# Reading a nanobody interface on a rhodanese-like domain, one swap at a time

The target is a rhodanese-like domain-containing protein from Bacteroidota, and the binder is a nanobody of 119 residues.

Target sequence: MSILKKLFGVKVTDYNQLIKNGAIIIDVRTSGEYNSGHISGSTNVPLDKIKSKIKKIENLKKPVIFCCASGMRSGQATSIAKSRGVDAYNGGDWSGLKRKINN

Starting nanobody: EVQLQESGGGLVQAGGSLRLSCAASGRSWHRWAPGWFRQAPGKEREFVAEIKLERNFSYYADSVKGRFTISRDNAKNTVYLQMNSLKPEDTAVYYCAAHGREFFEQLYWGQGTQVTVSS

Both chains are numbered sequentially as shown, not by an antibody scheme. All structures and binding effects here are computed estimates, and none has been tested in the laboratory.

The site on the target combines greasy and charged features. M72 offers a hydrophobic patch, with R73 and Q76 on the same helix. The loop residues A69, S70 and G71 lie just before it, while N90 and G92 form another edge. K51 and E33 add charges of opposite sign.

In the starting model, the nanobody's framework residue E44 forms a salt bridge with target K51. In CDR2, E50 pairs with R73 and hydrogen-bonds to S70, while K52 pairs with D93. CDR3 covers M72 and reaches N90. The starting design is the first template; each round's swaps are made on the current template.

1. What happens with Y59K/F104S/L107D, one swap in CDR2 and two in CDR3? Prediction: affinity is far lower, so the template stays. Y59 had rested against A69, F104 had covered N90, G91 and G92, and L107 had sat against M72, G75 and Q76. The variant gives no reliable pose, so its new contacts are unknown. Aspartate's negative charge beside greasy M72 is one plausible cost, but the three effects cannot be separated.

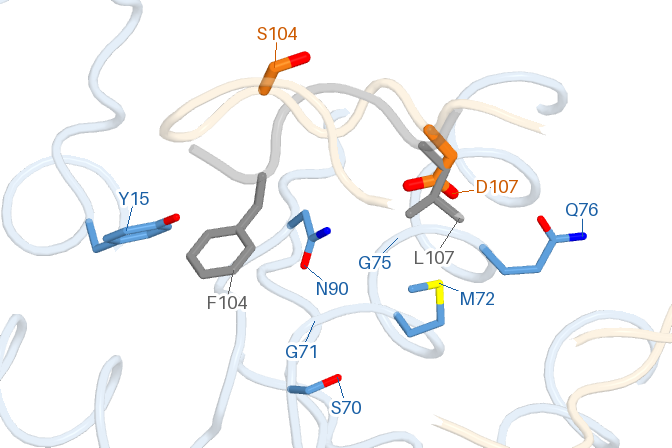
F104S and L107D near target residues including M72, Q76 and N90, with the old side chains gray, the new ones orange and the target's residues blue. These views use one predicted model apiece and draw its polar contacts as dashes; the description keeps to bonds found in a majority of the models.

2. Can CDR1 take G35L while CDR3 takes F104H? Prediction: this pair ranks far lower, and the template is kept. G35 makes only slight contact with M72, whereas F104 lies along N90, G91 and G92 and its backbone hydrogen-bonds to N90. Again the modelled pose is unreliable. Leucine's extra bulk at a glycine position may be hard to fit, though histidine could share the blame.

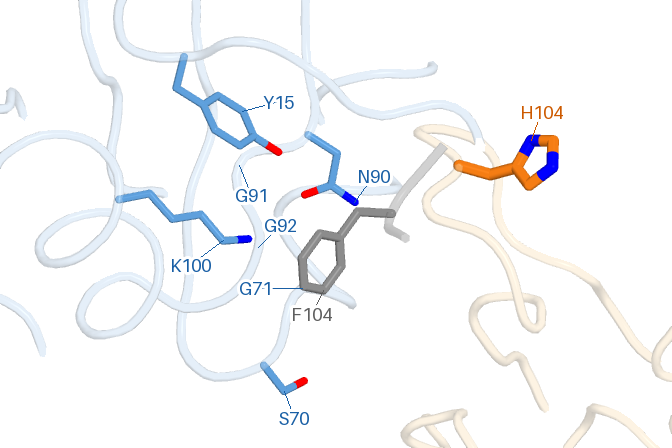
F104H near target residues N90, G91 and G92.

3. How does P34M/E105L, in CDR1 and CDR3, compare? Prediction: affinity is higher, and both swaps enter the template. M34 touches M72 as lightly as P34 did. E105 had hydrogen-bonded to T13; L105 instead lies against N90 and G92, with a backbone hydrogen bond to N90. Some contacts from E50 and K52 disappear. Leucine's nonpolar surface probably suits this close contact better than a charged side chain, but the pair was tested together.

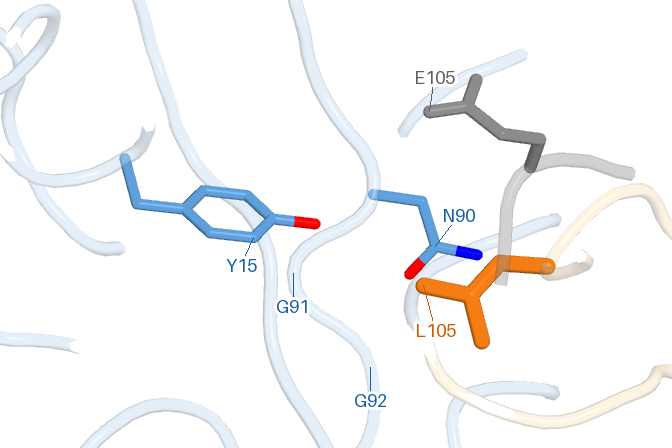
E105L near target residues N90, G91 and G92.

4. What does Y59S do in CDR2? Prediction: the variant ranks higher and becomes the template. Y59 had covered A69; S59 makes only light contact with E33 and R73. The binder's F57 now covers A69 instead, while H99 loses a hydrogen bond to the backbone of M72. Serine's smaller size may leave room for F57. As a lone swap, Y59S earns the predicted gain itself.

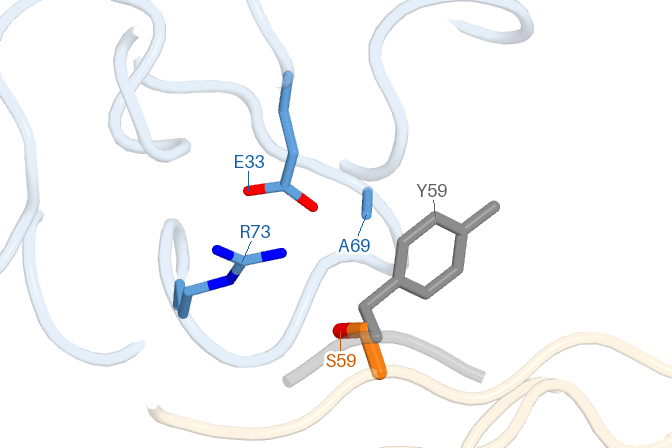
Y59S near target residues E33, A69 and R73.

5. And H99G/F104K, both in CDR3? Prediction: higher affinity, so the template now carries G99 and K104. H99 had touched S70, G71 and M72 and hydrogen-bonded to the backbone of S70; G99 keeps only a slight touch on M72. F104 no longer had a steady contact in this template, and K104 now reaches V10. Elsewhere, S59 gains a hydrogen bond to E33, and R101 gains one to the backbone of G91. Those new polar contacts may offset what H99 gave up, but neither swap can be credited alone.

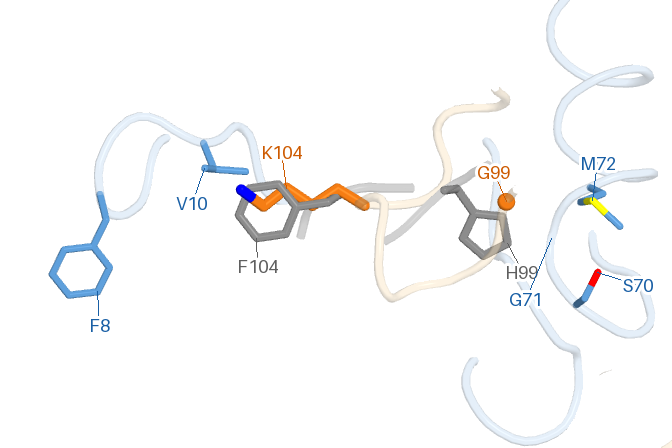
H99G and F104K near target residues V10, S70, G71 and M72.

6. Would a large aromatic at 99 help, tested as G99Y/L107V? Prediction: affinity is lower, and the template does not change. Y99 does gain contacts, covering S70, G71 and M72 and hydrogen-bonding to N90. V107 still meets M72 and G75, as L107 did. But E50 loses its contact with M72, and R101 loses its links to G91 and D93. Perhaps tyrosine's bulk costs more at neighboring positions than it gains locally.

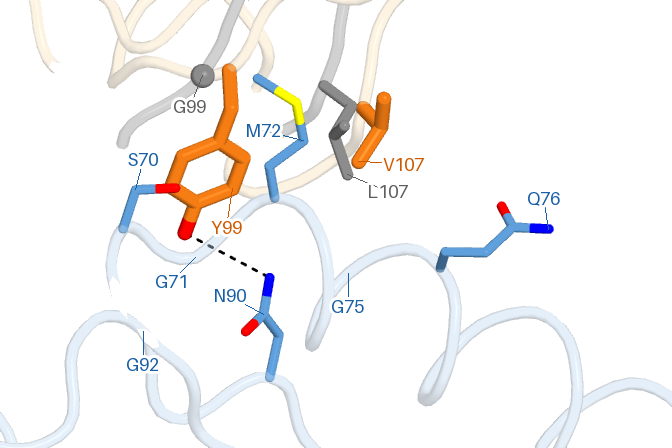
G99Y and L107V near target residues including S70, M72, G75 and N90.

7. What about G35M/K52R/L105P, spread over all three CDRs? Prediction: it ranks far lower, leaving the template as it was. G35 only grazes M72. K52 lies against S70 and hydrogen-bonds to the backbone of A69, and L105 covers N90 and G92 while its backbone bonds to N90. No dependable pose emerges. Methionine's bulk in place of glycine is a possible problem, but any of the three swaps could be responsible.

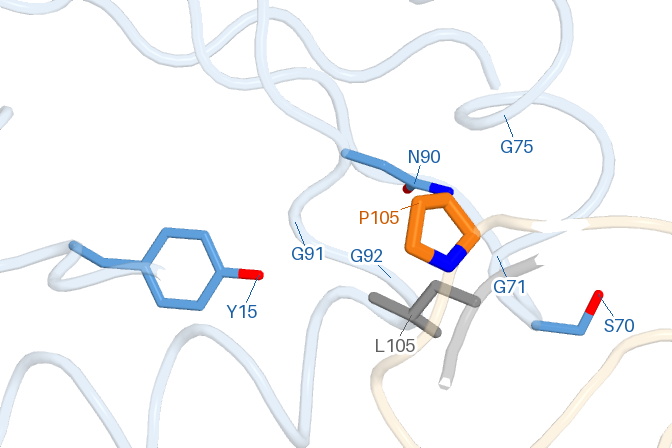
L105P near target residues N90, G91 and G92.

8. Can CDR2 do without its charged pair, as in E50G/K52L? Prediction: affinity drops greatly, and the template holds. E50 had hydrogen-bonded to S70, touched M72 and formed a salt bridge with R73. K52 had touched S70 and bonded to the backbone of A69. The variant's pose cannot be trusted. Neither glycine nor leucine has a charged side chain to replace these polar links, a likely reason for the loss, though the two shares remain unknown.

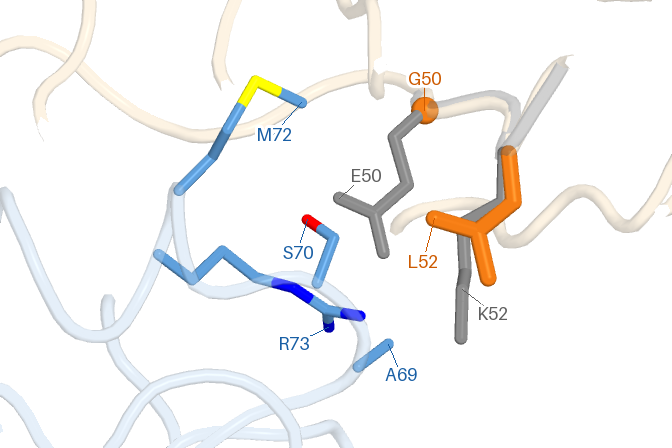
E50G and K52L near target residues A69, S70, M72 and R73.

9. How does CDR3 handle A97Y/L105I? Prediction: this one ranks far lower, so neither swap is adopted. A97 makes slight contact with M72, and L105 covers N90 and G92. The new arrangement is not modelled reliably. Tyrosine is much larger than alanine and may not fit beside M72; isoleucine's part cannot be isolated.

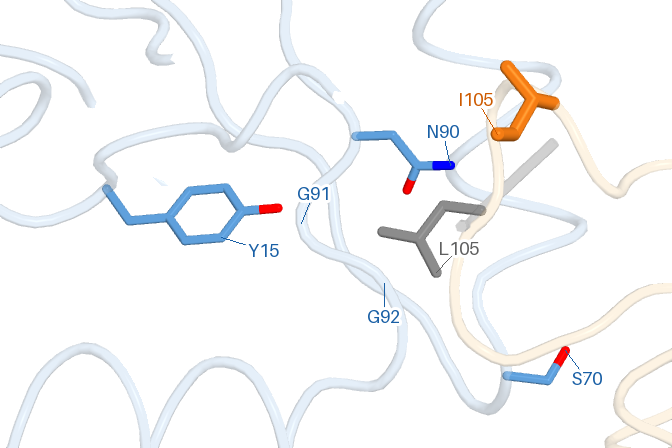
L105I near target residues N90, G91 and G92.

10. Does A98R, a single CDR3 swap, add a useful charge? Prediction: affinity is lower, and the template remains in place. R98 touches M72 no more than A98 did, yet the whole pose shifts. K52 gains a salt bridge with D93 and F57 reaches A69, but S59 loses E33, D62 loses T30 and R101 loses the backbone of G91. Arginine's size may be what disturbs the pose.

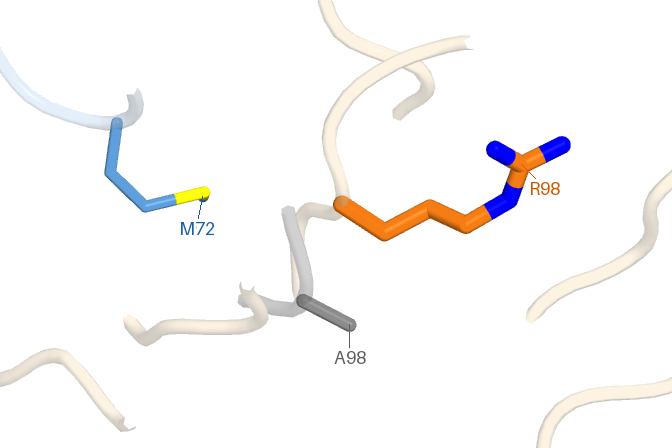
A98R near target residue M72.

11. What follows from G100Q/L105T/L107W in CDR3? Prediction: far lower affinity, with no change of template. G100's slight touch on S70 disappears. T105 only grazes N90, losing the contact with G92 and the backbone bond that L105 had. W107 meets G71 and M72, where L107 had met M72 and G75. Threonine's smaller, more polar side chain may be a poor substitute for leucine, but the three swaps are not separated.

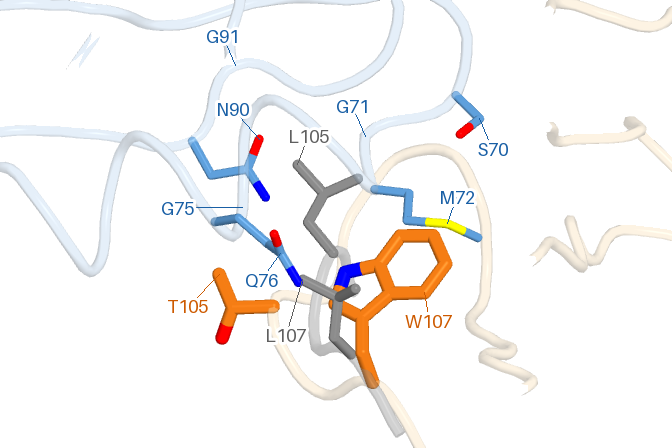
G100Q/L105T/L107W round, showing L105T and L107W near target residues including G71, M72 and N90.

12. Can W32I/N56G matter when neither original residue steadily touches the target? Prediction: yes, the pair ranks higher, and the template takes both. I32 and G56 make no steady contact either. R101 now lies against K100, while E50 loses its salt bridge with R73 and D62 its contact with T30. These contacts don't explain the gain, and nothing shows which swap matters.

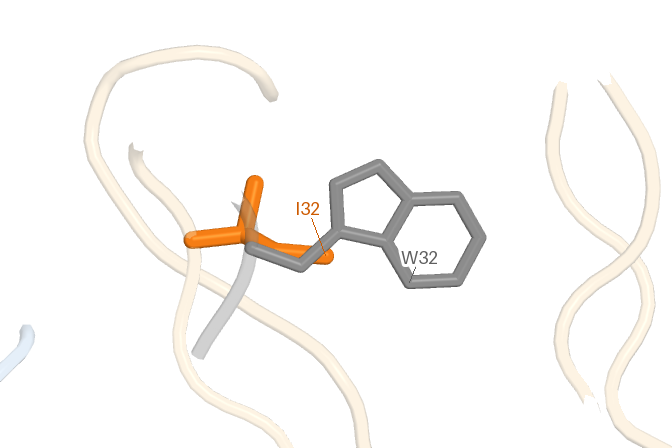
W32I in CDR1, with no target residue close enough to be drawn.

13. Is K52V/G99A tolerated in CDR2 and CDR3? Prediction: it ranks far lower, and the template stands. K52 had bonded to the backbone of A69 and lain against S70; V52 only grazes both. A99 brushes S70 and M72, little different from G99. R101 also loses bonds to the backbones of G91 and D93. Valine's side chain cannot hydrogen-bond, which may explain part of the drop, though G99A came with it.

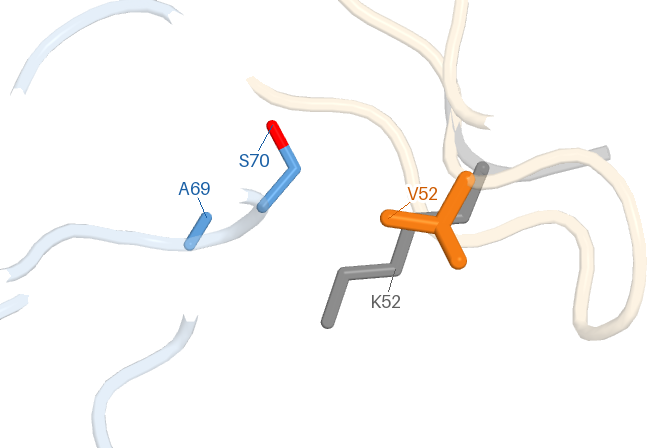
K52V near target residues A69 and S70.

14. What does G100V do in CDR3? Prediction: affinity is far lower, so G100 is retained. The loss belongs to this one swap. V100 has no steady contact, and although E50 regains R73 and F103 reaches V10, R101 loses its bonds to the backbones of G91 and D93. Bulk at a glycine position may disturb the loop.

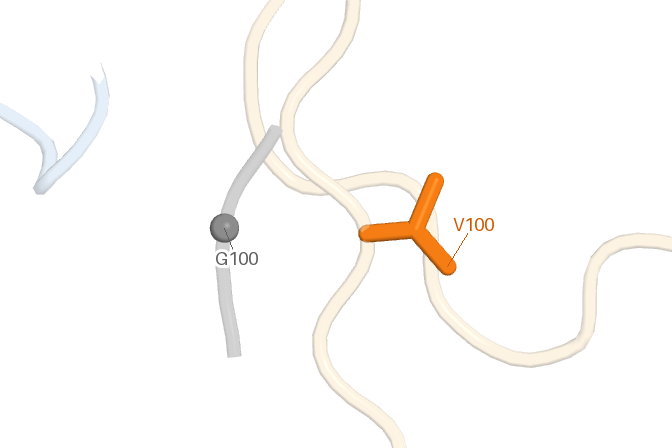
G100V in CDR3, with no target residue close enough to be drawn.

15. Does G99L improve on glycine by itself? Prediction: affinity is about the same, and the template is not replaced. L99 covers G71, while E50 and K52 gain salt bridges with R73 and D93. Against that, K52 loses the backbone of A69, S59 loses E33 and R101 loses the backbone of G91. The gains and losses may roughly cancel.

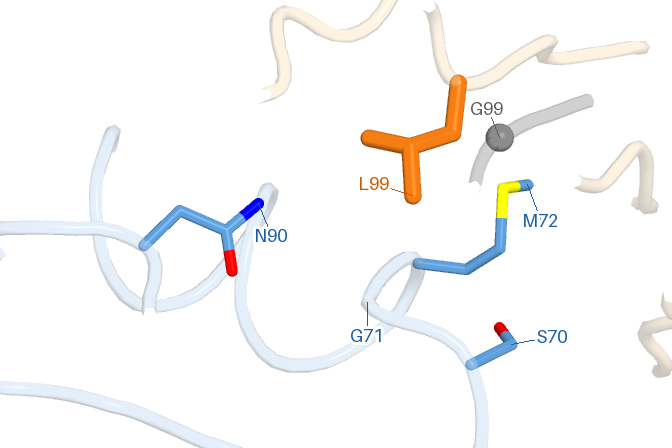
G99L near target residues S70, G71, M72 and N90.

16. What if leucine returns at 99 within A97T/G99L/L107S? Prediction: this trio ranks higher and becomes the template. T97 now sits against M72, and L99 covers S70, G71 and M72. S107 has no steady contact, whereas L107 had met M72. E50 regains R73, F37 reaches L47 and F103 reaches K5, although R101 loses several polar links. Leucine's nonpolar surface may take over near M72. Since G99L alone changed little, the gain seems to need its companions, but which one is unclear.

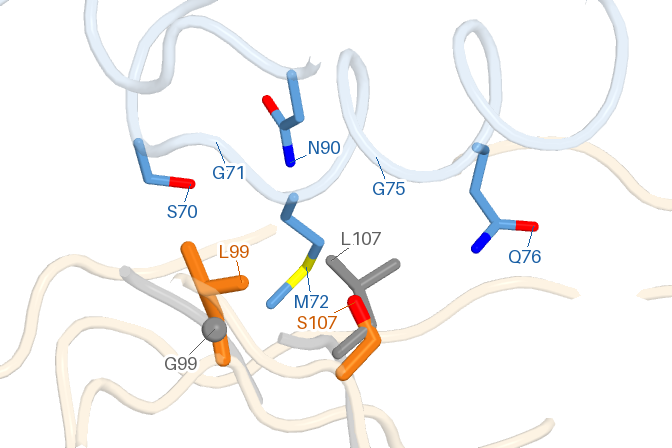
G99L and L107S near target residues including S70, G71, M72 and Q76.

17. Can G35M/S59G/L99F go further? Prediction: affinity is far lower, and the round 16 template is kept. G35 grazes M72, S59 hydrogen-bonds to E33, and L99 covers S70, G71 and M72. No trustworthy pose comes back. Glycine at 59 has no side chain to bond E33, one possible cost among three untested separately.

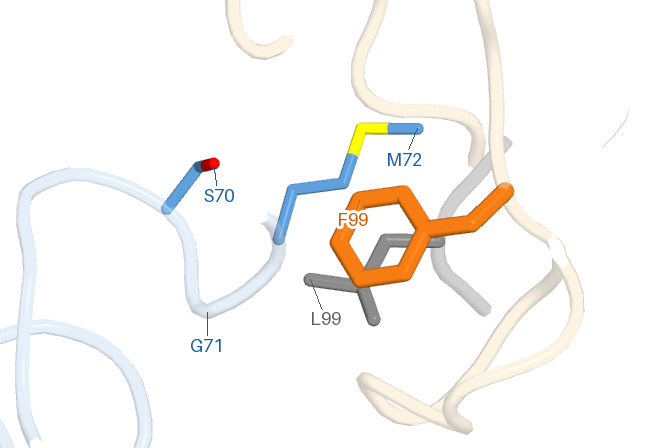
L99F near target residues S70, G71 and M72.

The best design overall is the one from round 16, with predicted affinity far higher than the starting nanobody's.

Final nanobody: EVQLQESGGGLVQAGGSLRLSCAASGRSWHRIAMGWFRQAPGKEREFVAEIKLERGFSSYADSVKGRFTISRDNAKNTVYLQMNSLKPEDTAVYYCTALGREFKLQSYWGQGTQVTVSS

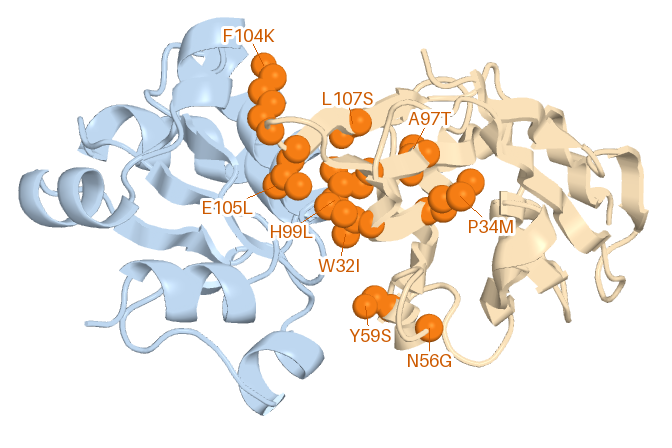
The whole final complex, with the target pale blue, the binder pale orange and the side chains that differ from the start shown as orange spheres.

What does this target want from a binder? The predictions favor a nonpolar center with polar anchors around it. At M72, F37 and L99 supply greasy contact, helped by the small T97. At 99, leucine matches glycine when swapped alone and belongs to the best combination; the tyrosine, alanine and phenylalanine variants all rank lower, each with other swaps present.

Around that center, charges should match. E44 faces K51, E50 faces R73 and S70, and K52 reaches the A69 backbone. Removing the charges at 50 and 52 together is costly in the predictions, and K52V also accompanies a large drop. At 59, small, polar serine is favored over tyrosine and can bond to E33.

Near N90, leucine at 105 is the favored choice, although its proline, isoleucine and threonine replacements were never tested alone. Position 107 need not be greasy in the final setting, where serine is accepted.

Avoid bulk where the loops are tight. G100V and A98R each lower predicted affinity by themselves. Larger residues at G35 appear only in combinations that fall far, so caution there is sensible but unproven. Finally, contact counts can mislead: G99Y gains contacts yet ranks lower, while W32I/N56G ranks higher without touching the target.